# Mutating a minibinder against a tetratricopeptide repeat protein

The target is a bacterial tetratricopeptide repeat protein.

Target sequence: MTAMIQSFDWEGTLEVCNEMLRDDPDHLGALEMLAKAQWLGGHYKEVIHTTNHLLRLNPHEPGYRYTRGMAYLSMGQLRRSADDLRMAFAQSKNSAFRAQVSCALDAVELWLAEEPASVARYGELAGLGQNSGSMTSLRVH

Starting binder sequence: MTEEELEKKLIEMLKKGESVESIIKVLDDFEEENGNVKDIYKVLIKILRKKPPKEYFLKVFIEFNFRF

Backbone model:
């Protein structure tokens, strides 16, 4: 638990993180703090970009998948959220984390079921069924 | 407070349009009293199946489920 939450200056934190990343673009601590600041500032697209970078550095870290999945959820990109949450669940053996992720995934799956084939709201690929896992093609060929 | 009492209270609060902050405090108090967050997860999913207002419940869900 960090003192930054109580008097958090996420804008100032963004500046410091970006300075550190100019010096070392792959600084894990700076990238993680950048993602936190972006999230607290409501910059969910930026959270996704930063977690993409983190995943290039550590592709099997389930926390990064979970974070990106929650950013996708906040943006209403339910299929992408579900894909990341499934991977986060599969990549972790931690019981508490798995329960947390499973709860989020259950919610996303229920919201997906409420959204019949109105795929335009989820971007151009959502209706093509190109995702691995449970999201199969909705097109009749 | 029991899971059944929590579910009823949360449904009432959602219907009244109570603030996200108020709802989170109820969840935090339940977790502190019971020491088991998995019971809260079960209640949240039960409520979701009753199709609460999506945007409102999404804020509650994200605020409780995902914390840095």
């Amino acid at each position: 638990m960090t003192a930054m939450i109580q008097s958090f200056d996420w804008e100032g934190t963004l500046e410091v993180c970006n300075e550190m990343l100019r010096d070392d673009p792959d600084h894990l601590g700076a990238l993680e703090m950048l993602a936190k600041a972006q999230w607290l500032g409501g910059h969910y697209k930026e959270v996704i970009h930063t977690t993409n970078h983190l995943l290039r550095l550590n592709p099997h870290e389930p926390g990064y998948r979970y974070t990106r999945g929650m950013a996708y959820l906040s943006m209403g990109q339910l299929r992408r959220s579900a894909d990341d949450l499934r991977m986060a669940f599969a990549q972790s053996k931690n019981s508490a984390f798995r329960a947390q992720v499973s709860c989020a995934l259950d919610a996303v799956e229920l919201w997906l079921a409420e959204e019949p084939a109105s795929v335009a709201r989820y971007g151009e690929l959502a209706g093509l069924g190109q995702n691995s896992g449970s999201m199969t093609s909705l097109r009749v060929h | 407070m029991t899971e059944e009492e929590l579910e009823k209270k949360l449904i009432e609060m959602l219907k009244k349009g109570e603030s996200v902050e108020s709802i989170i405090k109820v969840l935090d108090d339940f977790e502190e009293e019971n020491g088991n967050v998995k019971d809260i997860y079960k209640v949240l999913i039960k409520i979701l199946r009753k199709k609460p207002p999506k945007e409102y419940f999404l804020k509650v869900f994200i605020e409780f489920n995902f914390r840095f």

All structures and binding effects described here are computed rather than measured.

## F61M and F68Y

Binder Phe61, in helix 4, rests against target Cys103, Ala104, Ala107 and Trp111, while Phe68, at the binder's tail, touches target Lys36 and Trp39. Mutating both brings a large predicted loss. No reliable binding mode emerges, and either mutation could be responsible.

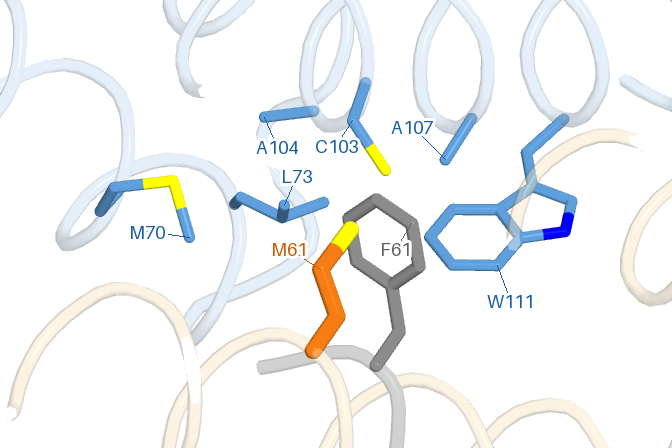
F61M near target Cys103, Ala107 and Trp111, with the old side chain gray, the new one orange and target residues blue. Each close-up shows one of several predicted models, with close polar atoms joined by dashes; the discussion ignores those that don't recur across predictions.

## I45L

Ile45, in binder helix 3, lies against target Cys103, Asp106 and Ala107. With leucine, predicted affinity falls sharply. All three contacts persist, and binder Lys59 even reaches target Leu128, so contacts do not explain the loss. Isoleucine's particular branching may fit better.

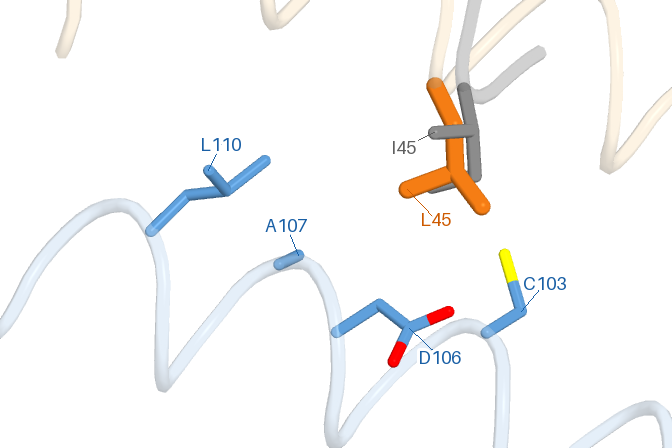
I45L beside target Cys103, Asp106 and Ala107.

## L48K, I62K and F68W

Binder Leu48 covers target Ala107, Leu110 and Trp111, Ile62 meets target Trp39, Leu73 and Ser74, and Phe68 lies on target Lys36 and Trp39. This candidate is predicted to be highly damaging and has no dependable placement. Charges in two largely nonpolar patches are a plausible cause, though the tryptophan may contribute.

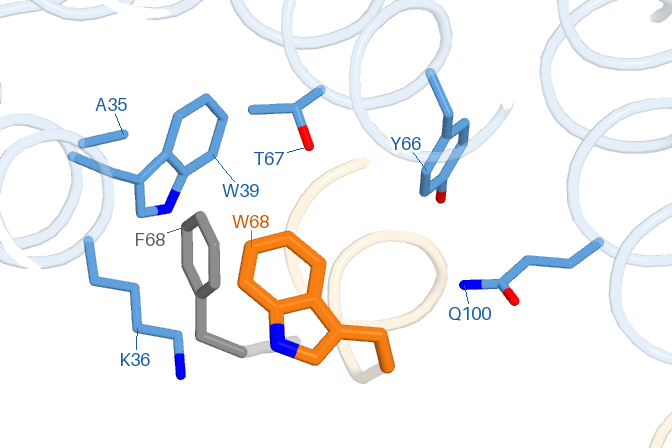
F68W near target Lys36 and Trp39, with the variant overlaid on the earlier design's pose.

## I45F and F61L

Binder Ile45 and Phe61 share target Cys103 and Ala107. Enlarging one and shrinking the other makes the modelled interaction much weaker. The complex becomes uncertain, suggesting that volume cannot simply be traded between these positions.

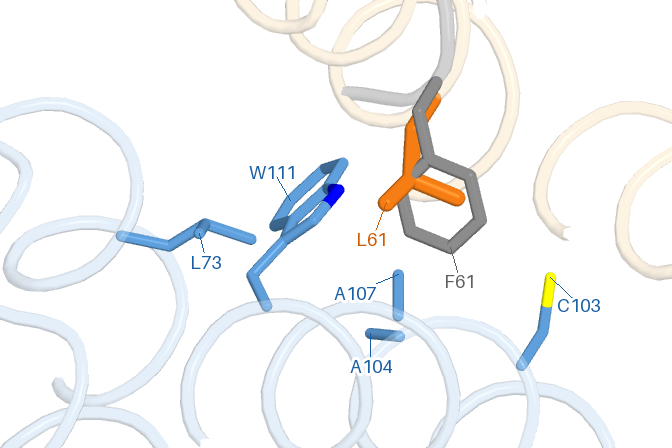
F61L near target Cys103, Ala104, Ala107 and Trp111.

## F66Y

Phe66, just beyond binder helix 4, nestles among target Trp39, Tyr66, Thr67 and Met70. Adding a single hydroxyl is expected to hurt badly. The model finds no convincing arrangement, perhaps because the site lacks room or a hydrogen-bond partner for that group.

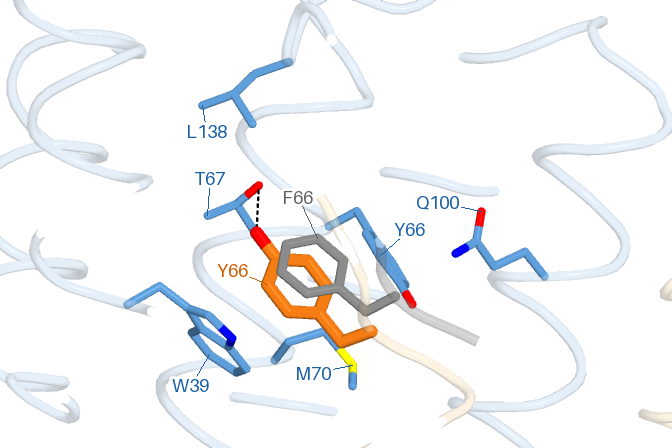
F66Y among target Trp39, Tyr66, Thr67 and Met70.

## N65T and F68I

Binder Asn65 hydrogen-bonds to target Tyr66 and Gln100 through both backbone and side chain, and Phe68 touches target Lys36 and Trp39. Predicted affinity drops steeply. Thr65 keeps only the backbone bonds, while Ile68 loses target Trp39. Either change may matter, as may threonine's poor suitability for helices.

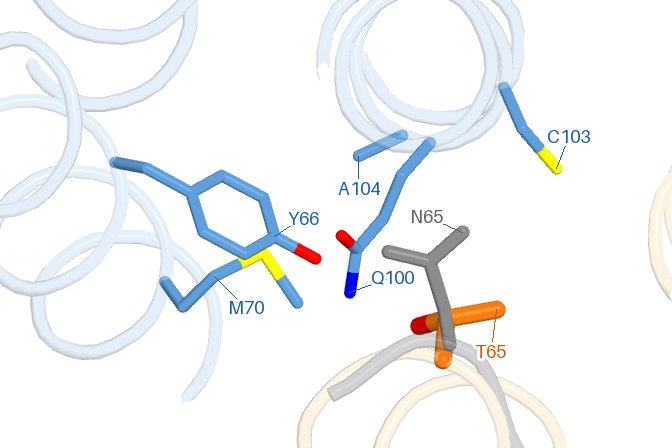
N65T beside target Tyr66 and Gln100.

## K38N and F68Q

Lys38, in binder helix 3, hydrogen-bonds to target Ser95 and touches Ala99. It is mutated along with Phe68, the partner of target Lys36 and Trp39. A large predicted loss follows, without a trustworthy pose. Glutamine may replace the aromatic ring poorly, but its effect is not isolated.

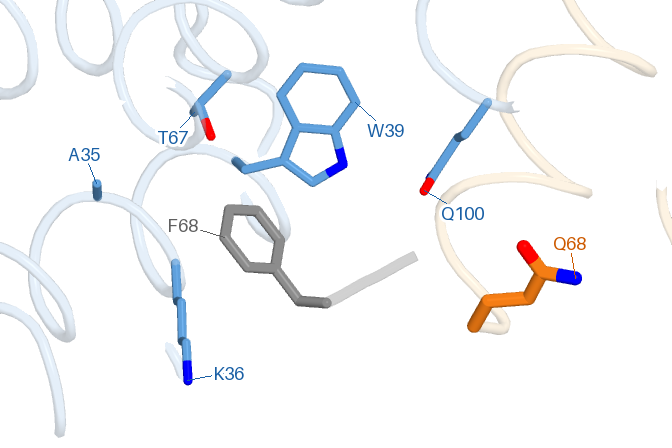
F68Q near target Lys36 and Trp39, with the variant superimposed on the earlier design's pose.

## Y41W and R49K

In binder helix 3, Tyr41 lies across target Ala99, Gln100 and Cys103, and Arg49 leans on target Leu110. The modelled interaction gets far weaker, and the binder's position is unresolved. Since lysine preserves the charge, the bulkier tryptophan is the likelier culprit.

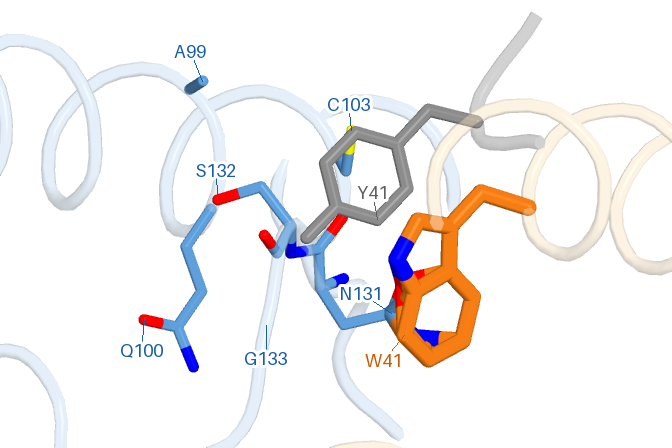
Y41W near target Ala99, Gln100 and Cys103.

## R49K, L58R and F66M

Binder Arg49 touches target Leu110, Leu58 touches target Leu73 and Trp111, and Phe66 sits among target Trp39, Tyr66, Thr67 and Met70. Together the mutations give a predicted gain, and this candidate becomes the baseline.

Lys49 retains target Leu110, Arg58 keeps only target Trp111, and Met66 keeps its old partners except Thr67. Binder Ile62 gains target Met70, while Ile45 loses target Asp106 and Asn65 loses its side-chain hydrogen bonds. Flexible methionine may let the surfaces settle together better, but no single mutation can take the credit.

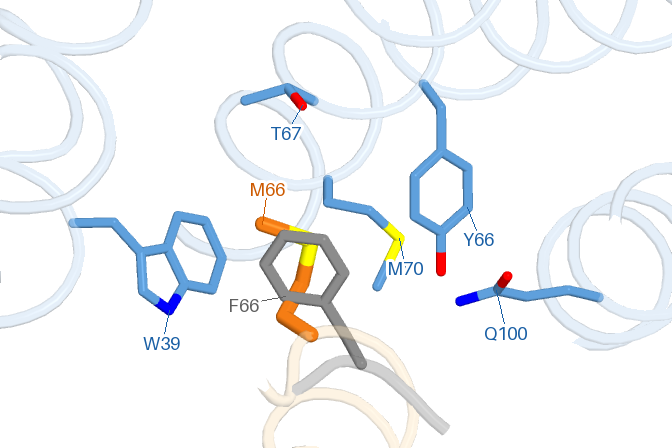
F66M among target Trp39, Tyr66 and Met70.

## R58K, F61G and F68Y

Binder Arg58 and Phe61 both touch target Trp111, Phe61 also covers target Cys103, Ala104 and Ala107, and Phe68 meets target Lys36 and Trp39. These mutations are expected to hurt greatly. No credible complex forms in the model. Glycine is a natural suspect, since it removes a central ring and tends to destabilize helices.

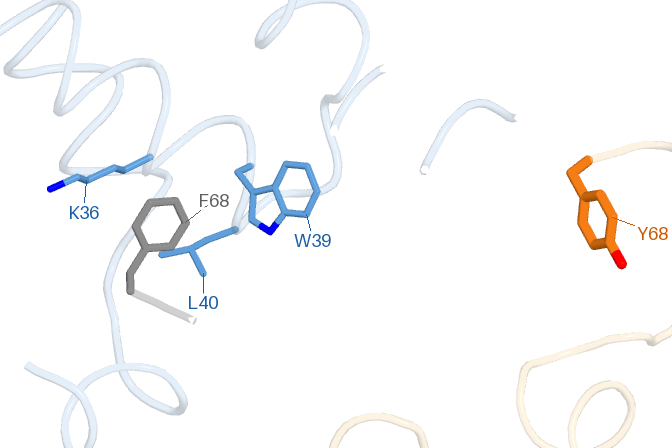
F68Y near target Lys36, Trp39 and Leu40, with the variant placed on the earlier design's pose.

## G35N and K38N

Gly35, in a binder loop, has no lasting target contact, whereas Lys38 engages target Ser95 and Ala99. The pair is predicted to be advantageous and joins the baseline.

Asn35 stays clear of the target, and Asn38 gives up the hydrogen bond and only grazes target Ala99. The binder shifts, and its Ile45 regains target Asp106. Repositioning may explain the benefit, though neither mutation is isolated. The result also points to F68Q in the earlier K38N pairing, albeit in a different background.

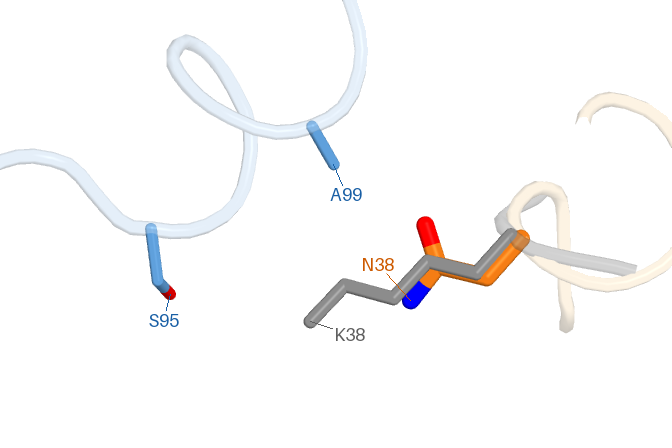
K38N near target Ser95 and Ala99.

## N65M

Binder Asn65, in helix 4, now bonds to target Tyr66 and Gln100 only through its backbone. With methionine, predicted affinity rises, and the mutation is carried forward.

The pose adjusts, the backbone bonds survive, and Met65 packs against target Gln100, Cys103 and Ala104. Its long nonpolar side chain probably covers surface that neither asparagine nor threonine reaches well.

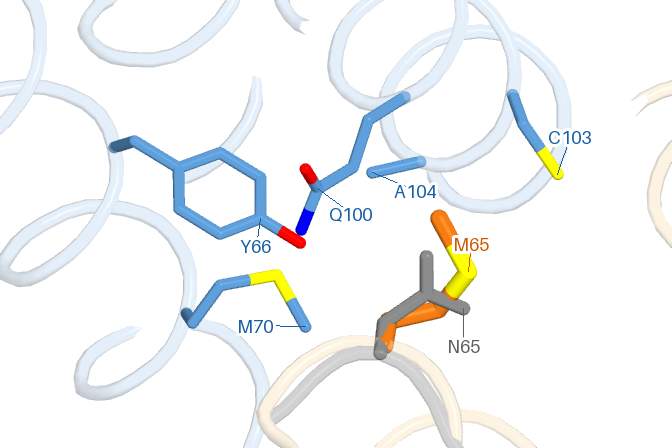
N65M beside target Tyr66, Gln100, Cys103 and Ala104.

## Y56H

Tyr56, in binder helix 4, makes no persistent target contact. Histidine leaves predicted affinity about unchanged, so the baseline stands. His56 also stays off the target, which probably explains the tolerance. Nearby, binder Phe57 gains a contact with target Trp111 as Lys54 loses one.

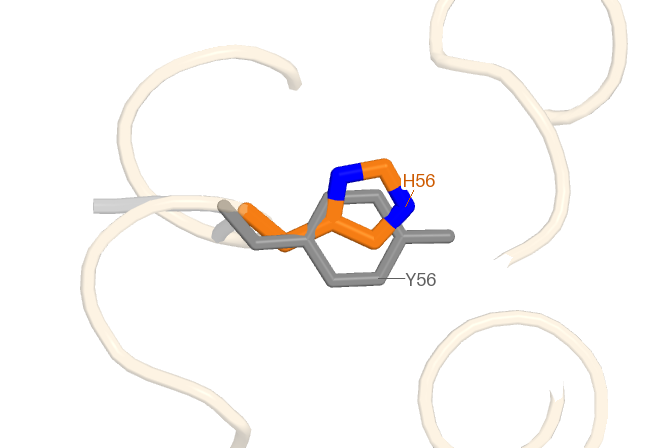
Y56H, with no target residue close enough to be drawn.

## R58L

In the current baseline, binder Arg58 touches target Leu73 and Trp111. Restoring leucine is predicted to be tolerated, with no real gain, and arginine stays. Leu58 keeps both partners, although binder Lys54 loses a salt bridge to target Glu114 and Ile62 loses target Met70. Nonpolar packing, which arginine's stem also supplies, seems to matter more here than charge.

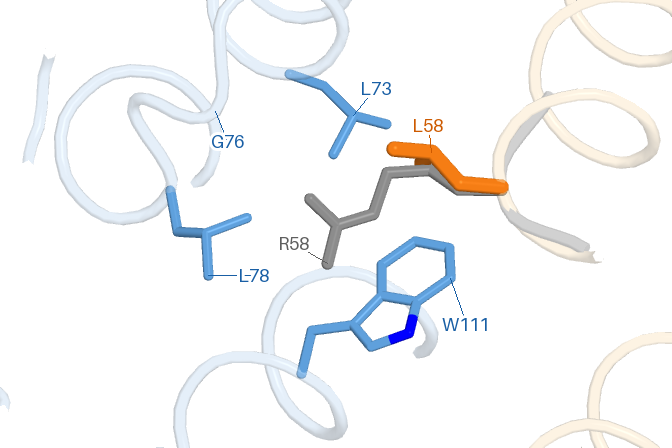
R58L beside target Leu73 and Trp111.

## Y41V and K49A

Binder Tyr41 spans target Ala99, Gln100 and Cys103, and Lys49 touches target Leu110. Shortening both side chains causes a severe predicted loss. The binder has no well-defined placement, plausibly because valine cannot cover the surface that tyrosine does, although alanine may add to the effect.

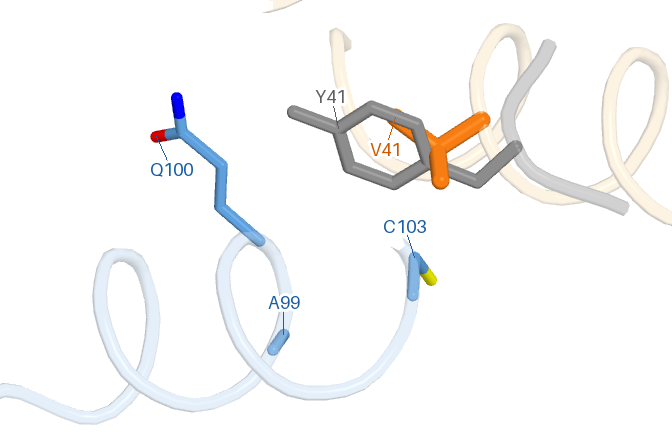
Y41V near target Ala99, Gln100 and Cys103.

## F61E

Binder Phe61 occupies the patch formed by target Cys103, Ala104, Ala107 and Trp111. Glutamate alone is predicted to be very damaging, leaving no reliable pose. Burying a carboxylate on this nonpolar surface would shed its water with little compensation, while also sacrificing the ring's packing.

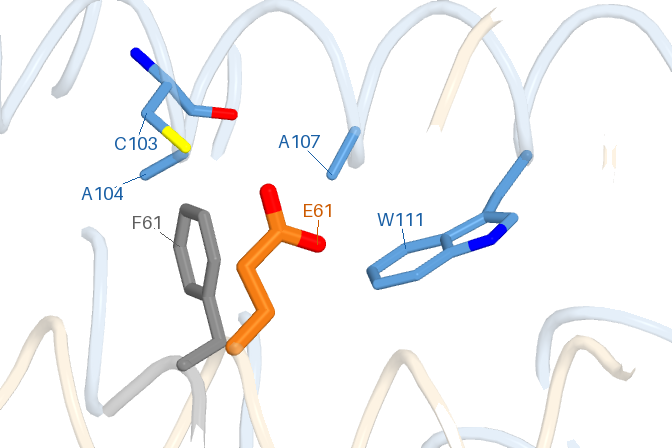
F61E facing target Cys103, Ala104, Ala107 and Trp111.

## I45F, F61M and I62W

Binder Ile45 and Phe61 meet the target helix bearing Cys103 and Ala107, while Ile62 touches target Trp39, Met70, Leu73 and Ser74. The modelled interaction becomes much weaker, and its geometry is uncertain. All three replacements are hydrophobic, which suggests that shape matters as well.

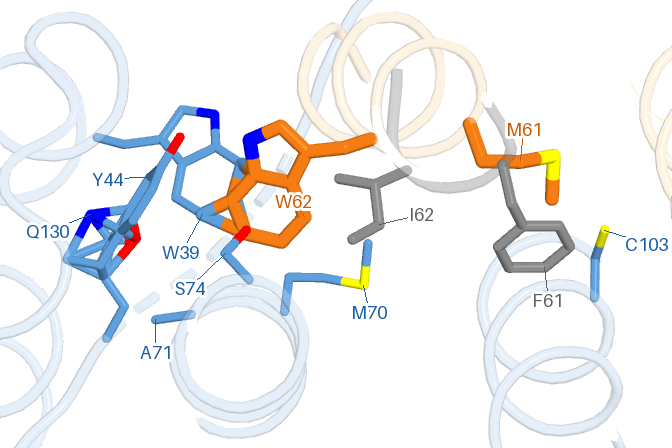
I62W and F61M near target Trp39, Met70, Ser74 and Cys103.

## K49T

Binder Lys49 rests on target Leu110. Threonine makes little difference to predicted affinity and is not adopted. Thr49 scarcely reaches that leucine, so the contact appears dispensable. This strengthens the suspicion that the Tyr41 mutations drove the losses when paired with changes here.

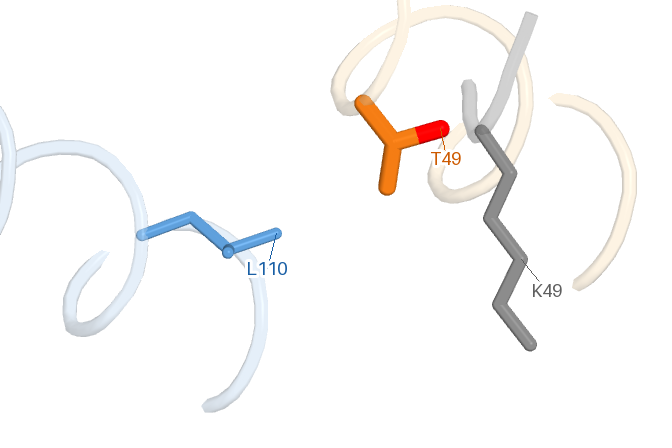
K49T beside target Leu110.

## The resulting design

The best design carries G35N, K38N, R49K, L58R, N65M and F66M. Its predicted binding is far stronger than the starting binder's, and its interface is modelled with confidence.

Final sequence: MTEEELEKKLIEMLKKGESVESIIKVLDDFEEENNNVNDIYKVLIKILKKKPPKEYFRKVFIEFMMRF

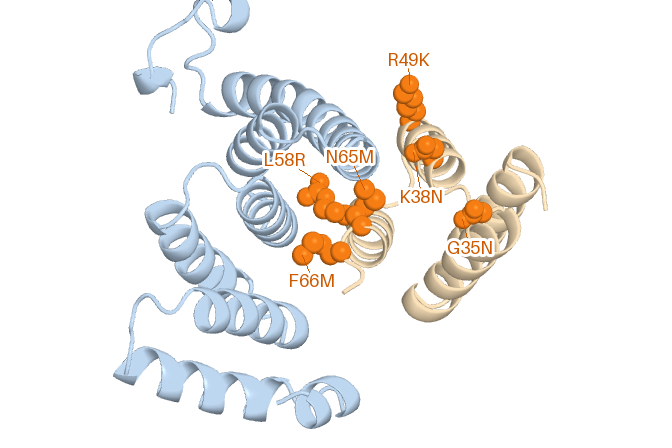
The final complex, with the target pale blue, the binder pale orange and side chains that differ from the start as orange spheres.

## What this target wants from a binder

The predictions favor closely fitted, mostly nonpolar side chains along the target helix running from Ala99 to Trp111. Binder Tyr41, Ile45, Leu48 and Phe61 cover this surface, and every candidate altering one of them suffers a large predicted loss. Only I45L and F61E are tested alone, so the case for tyrosine at 41 and leucine at 48 is less direct. Methionine at binder position 65 extends the packing while preserving backbone hydrogen bonds to target Tyr66 and Gln100.

On the neighboring patch around target Trp39, Met70 and Leu73, the predictions favor isoleucine at binder position 62 and methionine or phenylalanine at 66. Binder Phe68 is prudent to keep: all candidates replacing it fare poorly in the model, though it is never changed alone and is not among the final design's main contacts.

The binder's periphery is more permissive. Position 58 accepts arginine or leucine against target Trp111, positions 49 and 56 tolerate substitution, and the hydrogen bond from position 38 appears unnecessary. The predictions argue against charges in the nonpolar core, tyrosine at binder position 66, and reshaping the central side chains, even by as little as isoleucine to leucine.